Phosphopantetheine adenylyltransferase is an enzyme of coenzyme A biosynthesis, and the version targeted here came from Acidimicrobiia. The site spanned a helix, neighboring strands and their loops, mixing exposed hydrophobic side chains with acidic and basic ones.

Target sequence: MVKVLYPGSFDPVHNGHMEVCATTSRLFDRVVVAVMRNPQKSNPFFTDDERFEMLTEACAHLTNVEVVQFGELVVDLADRLDVDFIVKGLRGAADFESELQMAQMNRSVSGVETLFLPSNAENAFIASKYIRDITRFGTDCSHLVPEAVALRLREKMPK

Starting antibody Fv: VH: QVQLQESGPGLVKPSQTLSLSCTVSGGSDPFSGYYWSWIRQYPGKGLEWIGYIYTPRLTVYNPSLKSRITISQHTSENQFSLKLNSVTVADTAVYYCARKSVETPIFAGFDIWGQGTMVTVSS VL: QSVLTQPPSASGSPGQSVTISCTGTSSDGGDKQFFSWYQHHPGKAPKLIISENSKRASGVPDRFSGSKSGNTASLTVSGLQAEDEAEYYCSSVAEDNVWVFGGGTKLTVL

This is the structural model for those sequences.
Amino acid sequence: MVKVLYPGSFDPVHNGHMEVCATTSRLFDRVVVAVMRNPQKSNPFFTDDERFEMLTEACAHLTNVEVVQFGELVVDLADRLDVDFIVKGLRGAADFESELQMAQMNRSVSGVETLFLPSNAENAFIASKYIRDITRFGTDCSHLVPEAVALRLREKMPK
Amino acid sequence: QVQLQESGPGLVKPSQTLSLSCTVSGGSDPFSGYYWSWIRQYPGKGLEWIGYIYTPRLTVYNPSLKSRITISQHTSENQFSLKLNSVTVADTAVYYCARKSVETPIFAGFDIWGQGTMVTVSS
Amino acid sequence: QSVLTQPPSASGSPGQSVTISCTGTSSDGGDKQFFSWYQHHPGKAPKLIISENSKRASGVPDRFSGSKSGNTASLTVSGLQAEDEAEYYCSSVAEDNVWVFGGGTKLTVL
């Protein structure tokens, strides 16, 4: 049985993330998708609760996927959950360099290995920051996110 | 040192609504980060899970009871509640509240329970 | 329909080992099924002993151990002590994220 960890901020979860979730669900026996808490008390666009809700609803159709929250180092979470690998999605060259450095650090500190999944071109451009920025300016991007997210984005739109 | 305490009436008449609350105390922020659940134990029999709440949008009920249950949270008071409509004698049980961390998989057990409160449904 | 079957009673002498079984049906997910165990002394709150088949909960003595084979979970209590006399319940999560519990086993320390 192979269990993997897919960590991220998911602020919000979008179709690029869901592609990685779906692919990971097909390839491995169990998947833990882990939402990182924001320890800073700034005014986040979505709260920890909202991000957890949206991700849980978005993943509900994937029977071997579990959603958890965490507020610790990814390597400590990986150890606590007894996962075999960390999974990360790759959208482009800039993502690769930063993710490779993190994967090497994680291996050095704990021995946990990281697997990378490339994004399909149709989803590679999607970024949570851009979704948040577009929504703040009142433009609809509901086609780039799961339905649970689209509903909550409409609540954040300027009136 | 987190503690859960159930409260509510010990006796309810048939067809009425059973209302219970659970108060969470201890620690610095005892309510945050948990699924809050109700579980009941029939006289001389096993346990039955009723449902849980994380937020109003993330609330799940046992299908056998779903039409009669409402679980609500009152976060400013560190409380959550159970309402069970149209009770019958079959709803006589000890009712427990319990919690489960969002940091563990859904099938990890309920790590802290209340002591339970007996509810009798009788004319 | 998920059903968890436990023996109604078990017993052992101080210092011995006792194993309590908990059997689900094949409709309960088989290989992917995860079991938890609770200890319940009359008049007290139930206490989580084992989660995820074999992980001891915080503060639970090493003499409590859990395992799973197929759709059968086992709780083993070694080095029995008088305080281990209690009711023990297994639990799992069914297909629709519904928790189910076994009927309980009354453990008597002779």
């Amino acid at each position: 049985m192979v269990k993997v960890l897919y960590p991220g901020s998911f602020d919000p979860v979008h179709n690029g993330h869901m592609e990685v979730c779906a692919t990971t669900s097909r390839l491995f026996d169990r998947v833990v998708v882990a939402v990182m808490r924001n320890p800073q008390k700034s005014n986040p666009f979505f709260t920890d609760d909202e991000r957890f809700e949206m991700l849980t609803e978005a993943c509900a159709h994937l029977t071997n996927v579990e959603v958890v929250q965490f507020g610790e180092l990814v390597v400590d979470l990986a150890d606590r959950l007894d996962v075999d690998f960390i999974v990360k999605g790759l959208r482009g060259a800039a993502d690769f360099e930063s993710e490779l450095q993190m994967a090497q650090m994680n291996r050095s500190v704990s021995g946990v290995e990281t697997l990378f999944l490339p994004s399909n071109a149709e989803n590679a451009f999607i970024a949570s920051k851009y979704i948040r920025d577009i929504t703040r300016f009142g433009t609809d991007c509901s086609h780039l996110v799961p339905e649970a997210v689209a509903l909550r984005l409409r609540e954040k739109m300027p009136k | 040192q987190v503690q859960l305490q159930e409260s509510g009436p010990g006796l309810v008449k048939p067809s009425q609504t059973l209302s219970l609350s659970c108060t969470v105390s201890g620690g610095s922020d005892p309510f945050s980060g948990y699924y809050w659940s109700w579980i009941r134990q029939y006289p001389g029999k096993g346990l039955e899970w009723i449902g849980y709440i994380y937020t109003p949008r993330l609330t799940v009920y046992n299908p056998s009871l779903k039409s009669r249950i409402t679980i609500s949270q009152h976060t400013s008071e560190n409380q959550f509640s159970l309402k069970l409509n149209s009770v019958t004698v079959a709803d006589t049980a000890v009712y427990y509240c319990a919690r489960k961390s969002v940091e563990t998989p859904i099938f990890a057990g309920f790590d802290i329970w209340g002591q339970g409160t007996m509810v009798t449904v009788s004319s | 329909q998920s059903v968890l079957t436990q023996p109604p009673s078990a017993s052992g002498s101080p210092g011995q080992s006792v194993t309590i079984s908990c059997t689900g049906t094949s409709s309960d997910g088989g290989d992917k099924q995860f079991f938890s165990w609770y200890q319940h002394h009359p008049g007290k709150a139930p206490k989580l002993i084992i989660s995820e088949n074999s992980k001891r909960a915080s503060g639970v003595p090493d003499r409590f151990s859990g395992s799973k084979s197929g759709n059968t979970a086992s709780l083993t209590v070694s080095g029995l002590q008088a305080e281990d006399e209690a009711e023990y319940y297994c639990s799992s999560v069914a297909e629709d994220n519904v928790w189910v519990f076994g009927g309980g086993t009354k453990l008597t320390v002779l």

The structures and binding outcomes below were computational estimates, and none was measured. H: and L: mark the antibody's heavy and light chains, each numbered sequentially, while target residues have no prefix.

At the start, heavy-chain side chains gathered around Phe52, and CDR-H3 paired its backbone with Gln69. Each candidate was built from, and compared with, the best so far, called the working design.

The first candidate combined H:Glu103→Arg with L:Val93→Arg. The glutamate had formed salt bridges with Arg37 and Arg80 but lay near Glu72, and the valine had no steady contact. Predicted affinity was higher, and this became the working design. In a shifted pose, L:Arg93 hydrogen-bonded to the Thr63 and Val65 backbone, while L:Lys32 and L:Glu52 gained polar contacts. These light-chain gains may have outweighed the lost salt bridges and H:Arg103's proximity to Arg37.

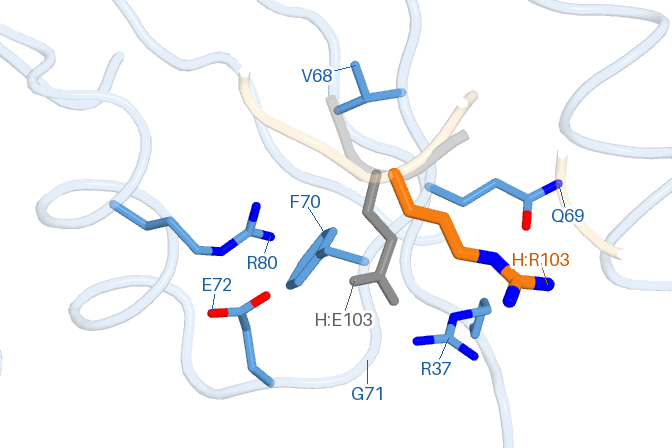
H:Glu103→Arg near Arg37, Glu72 and Arg80, with the old side chain gray, the new one orange and target residues blue. Only one of the repeated predictions is pictured each time, with dashes for its possible hydrogen bonds; some don't hold up in repeat predictions, and the text doesn't count them.

Next came H:Arg57→Tyr and L:Lys32→Tyr. The arginine had bridged to Glu155 and rested against Arg152, while the lysine bonded to the Ser25 and Phe28 backbone. The calculation strongly disfavored the pair. No reliable pose emerged, so the loss of those polar anchors was only a possible explanation.

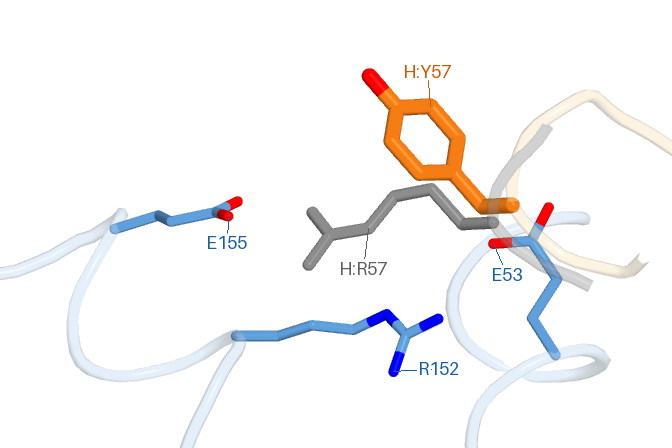
H:Arg57→Tyr with Glu53, Arg152 and Glu155.

H:Tyr35→Asn and H:Tyr54→Lys replaced two rings lying against Phe52, the second also hydrogen-bonded to Asp49 and Gln69. Predicted affinity was much lower. H:Asn35 made no lasting contact and H:Lys54 kept only the Phe52 packing, suggesting that this patch suited aromatic partners.

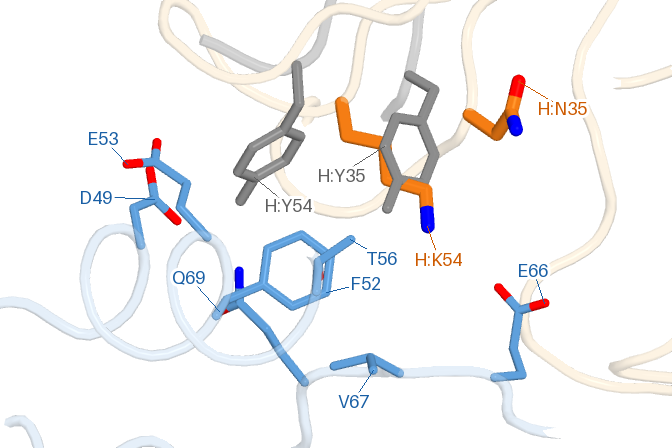
H:Tyr54→Lys and H:Tyr35→Asn around Asp49, Phe52 and Gln69.

H:Thr55→Ser altered a residue that packed against and hydrogen-bonded to Glu53, and L:Ala94→Leu one that grazed Thr63. Together they were predicted to boost binding, and both entered the working design. Serine kept the hydrogen bond and leucine still only grazed Thr63, so the contacts left the gain unexplained.

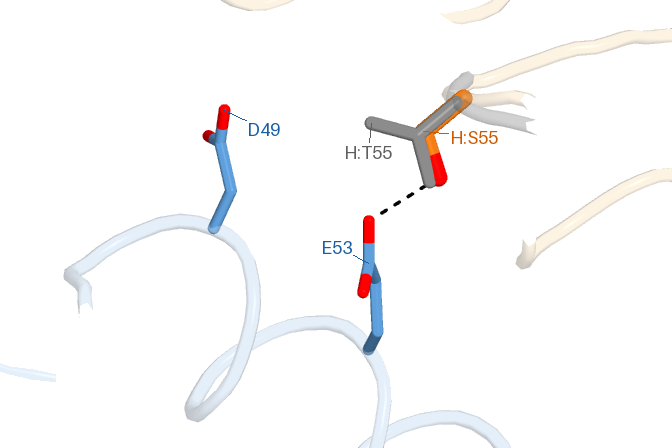
H:Thr55→Ser beside Asp49 and Glu53.

In H:Thr104→Ile with L:Asn53→Asp, the threonine had only brushed Arg80 and the asparagine lacked a steady partner. Predicted affinity was essentially unchanged, and neither was kept. Isoleucine packed against Arg80 and Leu81, and aspartate bridged to Arg30, but the added contacts brought no evident net benefit.

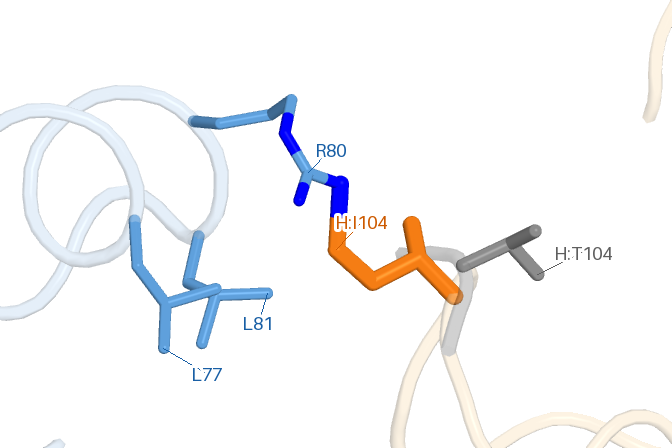
H:Thr104→Ile near Arg80 and Leu81.

L:Lys32→Trp and L:Phe34→Glu changed CDR-L1, where the lysine bonded to the Ser25, Arg26 and Phe28 backbone and the phenylalanine touched Met1, Arg30 and Asn64. The calculation disfavored this candidate. The pose moved, tryptophan found no stable partner, and H:Lys100 lost its salt bridge to Glu66. A new bridge from L:Glu34 to Arg30 apparently could not compensate.

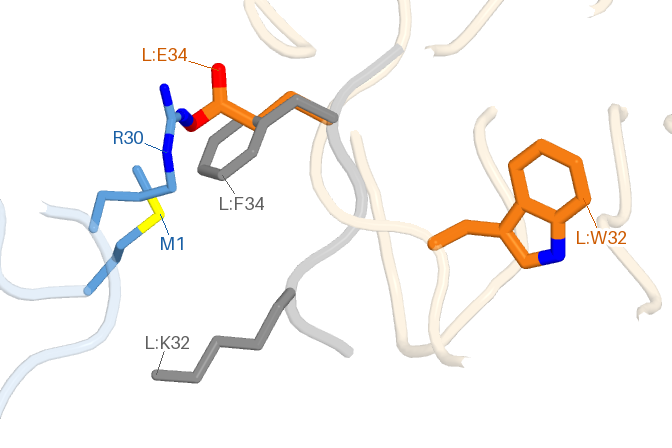
L:Lys32→Trp and L:Phe34→Glu near Met1 and Arg30, with the old binder laid onto the new pose.

H:Tyr54→Pro was paired with H:Phe107→Trp, replacing the tyrosine at Asp49, Phe52, Glu53 and Gln69 and a ring against Arg30 and Glu66. They were predicted to diminish binding sharply. The complex could not be modelled confidently, though proline's lack of a hydroxyl or tryptophan's bulk might have contributed.

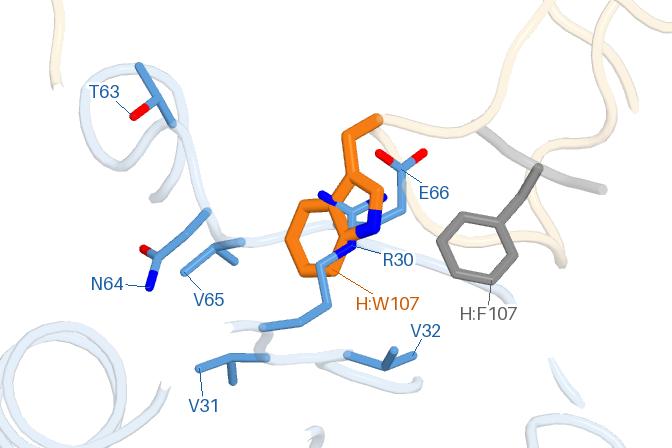
H:Phe107→Trp near Arg30 and Glu66, with the variant laid onto the earlier design's pose.

Another candidate carried H:Leu58→Thr and H:Val102→Met. Leucine had covered Phe52, Glu53 and Thr56, while valine touched Phe52 and paired backbones with Gln69. Predicted affinity was far lower. Methionine preserved valine's contacts, but threonine engaged only Glu53, and H:Tyr54 lost its bonds to Asp49 and Gln69. The cluster around Phe52 had probably loosened.

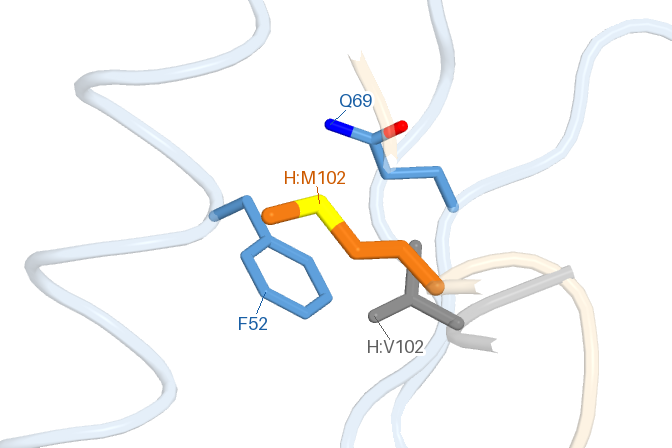
H:Val102→Met against Phe52 and Gln69.

H:Tyr54→Lys returned alongside H:Ser55→Asp, exchanging the hydroxyls bonded to Asp49 and Gln69, and to Glu53, respectively. This combination was heavily disfavored by the calculation. Lysine bridged to Asp49, but aspartate sat near both Asp49 and Glu53, where repulsion likely compounded the loss of the ring.

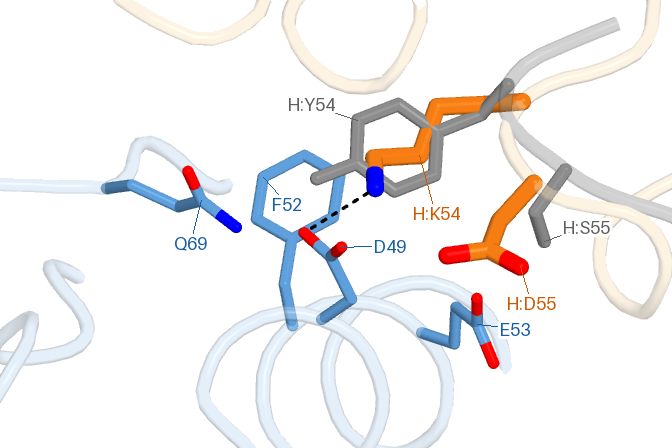
H:Tyr54→Lys and H:Ser55→Asp facing Asp49, Phe52 and Glu53.

L:Glu52→Trp removed salt bridges to Lys3 and Arg30, while L:Asp96→Ser changed a residue whose backbone bonded to Ala60. The pair was predicted to diminish binding. Serine retained that bond, and tryptophan lay against Lys3, Arg30 and Val32. Packing seemed a poor substitute for charge pairing on this basic patch.

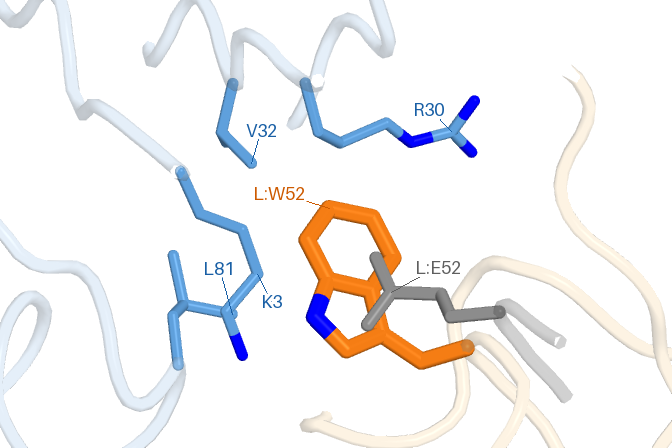
L:Glu52→Trp among Lys3, Arg30 and Val32.

H:Arg103→Lys came with L:Leu94→Glu. The arginine by then touched Arg37 and hydrogen-bonded to Gln69 and, through backbone, Arg80; the leucine skimmed Thr63. Predicted affinity was lower. Glutamate likewise skimmed Thr63, and lysine scarcely reached Val68 and Gln69, hinting that arginine's reach and hydrogen bonding mattered more than its charge.

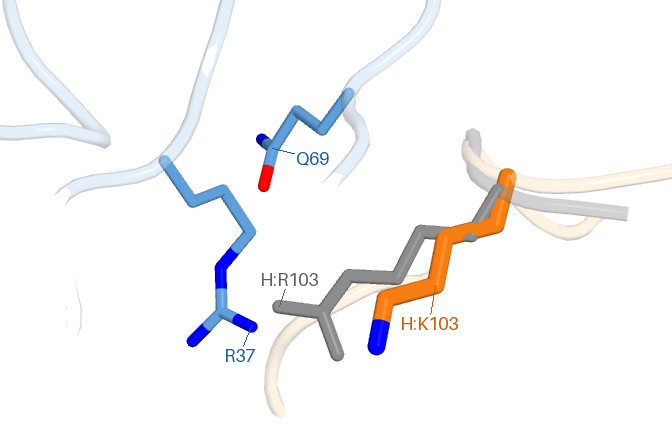
H:Arg103→Lys near Arg37 and Gln69.

H:Ser32→Asp and L:Asn53→Asp both replaced residues without steady contacts. The calculation favored the result, which became the working design. H:Asp32 just reached Arg37, L:Asp53 bridged to Arg30, and H:Ile106 and H:Phe107 extended their packing. Charge complementarity was a plausible cause, although L:Asp53 had brought no net gain when paired with H:Ile104.

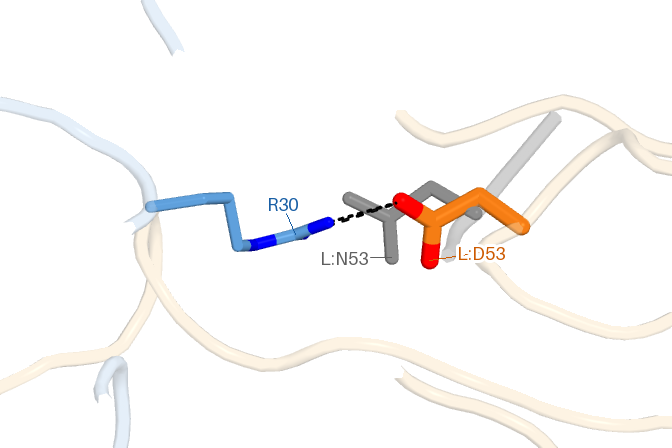
L:Asn53→Asp beside Arg30.

H:Tyr54→Pro was then combined with H:Ile106→Tyr. The tyrosine still held Asp49, Phe52, Glu53 and Gln69, and the isoleucine nestled against Lys3, Val32 and Leu81. Predicted affinity was much lower. Proline kept only Phe52 and H:Tyr106 only Leu81, while H:Leu58 and H:Val102 left Phe52, suggesting damage to both patches.

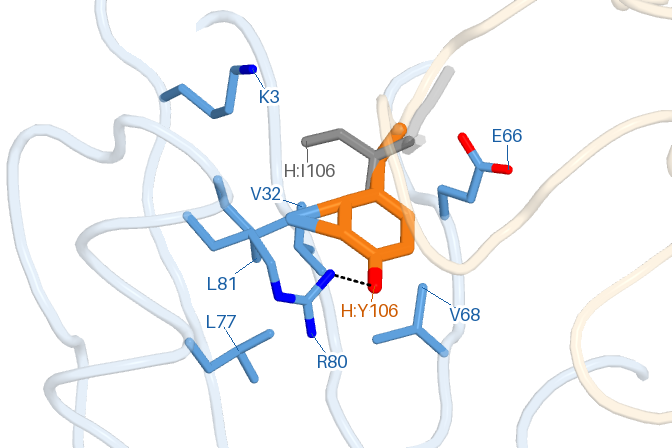
H:Ile106→Tyr near Lys3, Val32 and Leu81.

H:Tyr54→Leu and H:Phe107→Leu exchanged that same tyrosine and a ring spanning Arg30, Asn64, Val65 and Glu66. They were predicted to diminish binding greatly. The leucines touched only Phe52 and Glu66, respectively, so hydrophobicity alone apparently could not reproduce the rings' breadth or the tyrosine's hydrogen bonds.

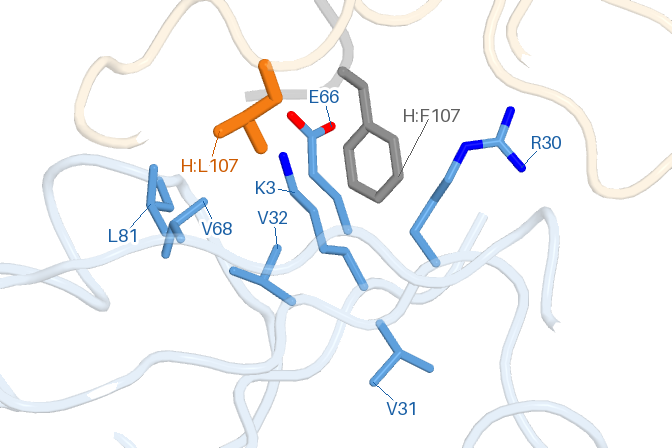
H:Phe107→Leu near Arg30, Val32 and Glu66.

With H:Tyr35→Gly and H:Ile106→Arg, the affected contacts were Phe52 and the Lys3, Val32 and Leu81 patch. The calculation disfavored this pair. Glycine lost contact and arginine merely grazed Glu66, probably leaving nonpolar surface uncovered at both places.

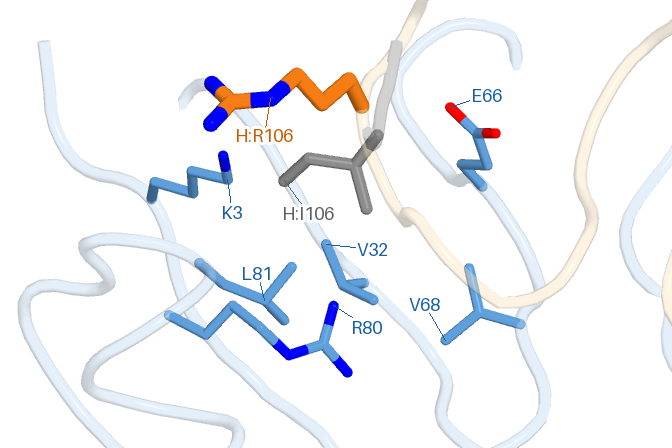
H:Ile106→Arg near Val32, Glu66 and Leu81.

H:Val102→Thr altered the residue against Phe52 and Gln69, and L:Gln33→Thr one with a backbone-mediated bond to Arg30. Predicted affinity stayed about level, and the working design stood. Both backbone bonds survived, and H:Thr102 gained a bond to Gln69 as H:Arg103 lost one. Threonine's valine-like shape likely preserved the Phe52 packing.

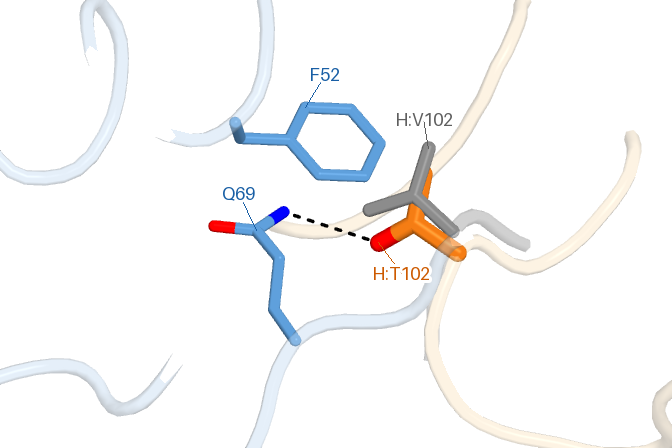
H:Val102→Thr against Phe52 and Gln69.

H:Tyr54→Arg and H:Arg57→Val replaced the tyrosine bonded to Asp49 and Gln69 and the arginine bridged to Glu155. Predicted affinity was far lower. H:Arg54 touched Phe52 and bonded to the Val67 backbone, while valine met Asp49. The original polar links vanished and neighboring helix contacts lapsed, which probably explained the decline.

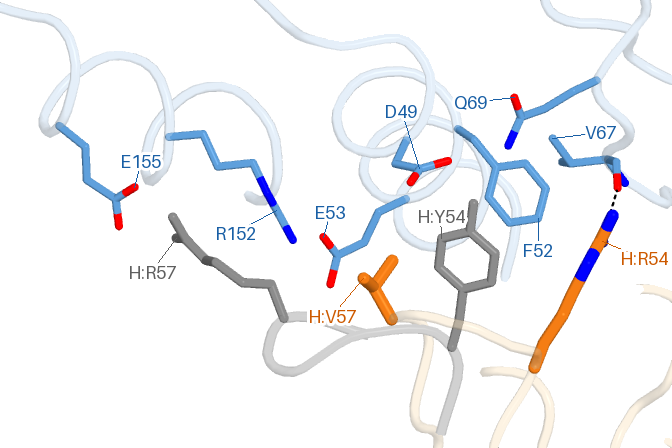
H:Tyr54→Arg and H:Arg57→Val with Asp49, Phe52, Val67 and Glu155.

The best design overall carried H:Ser32→Asp, H:Thr55→Ser, H:Glu103→Arg, L:Asn53→Asp, L:Val93→Arg and L:Ala94→Leu. Its interface was modelled confidently, and its predicted affinity was far higher than the starting antibody's.

Final antibody Fv: VH: QVQLQESGPGLVKPSQTLSLSCTVSGGSDPFDGYYWSWIRQYPGKGLEWIGYIYSPRLTVYNPSLKSRITISQHTSENQFSLKLNSVTVADTAVYYCARKSVRTPIFAGFDIWGQGTMVTVSS VL: QSVLTQPPSASGSPGQSVTISCTGTSSDGGDKQFFSWYQHHPGKAPKLIISEDSKRASGVPDRFSGSKSGNTASLTVSGLQAEDEAEYYCSSRLEDNVWVFGGGTKLTVL

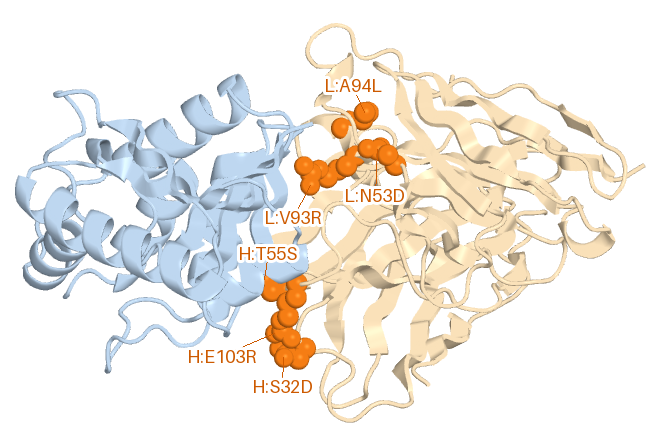
The final complex, with the target pale blue, the antibody pale orange and side chains differing from the start as orange spheres.

Because replacements always came in pairs, the preferences of single positions remained inferences. Around Phe52, the predictions favored aromatic H:Tyr35 and H:Tyr54, hydrophobic H:Leu58, and compact, branched valine or threonine at H:102. Every candidate lacking H:Tyr54 fared far worse, consistent with a need for both its ring and its hydroxyl. Glu53 was suited by a small hydroxyl at H:55, and Glu155 by H:Arg57.

Across the strands and loops, the predictions favored H:Ile106 and H:Phe107 for packing, acidic L:Glu52 and L:Asp53 facing Lys3 and Arg30, and long hydrogen-bond donors at H:Arg103, L:Lys32 and L:Arg93, the last two reaching target backbone. They argued against placing an acid beside Asp49 and Glu53, trading polar anchors for bulky rings, or stripping the hydrophobic cover from Phe52, Val32 and Leu81.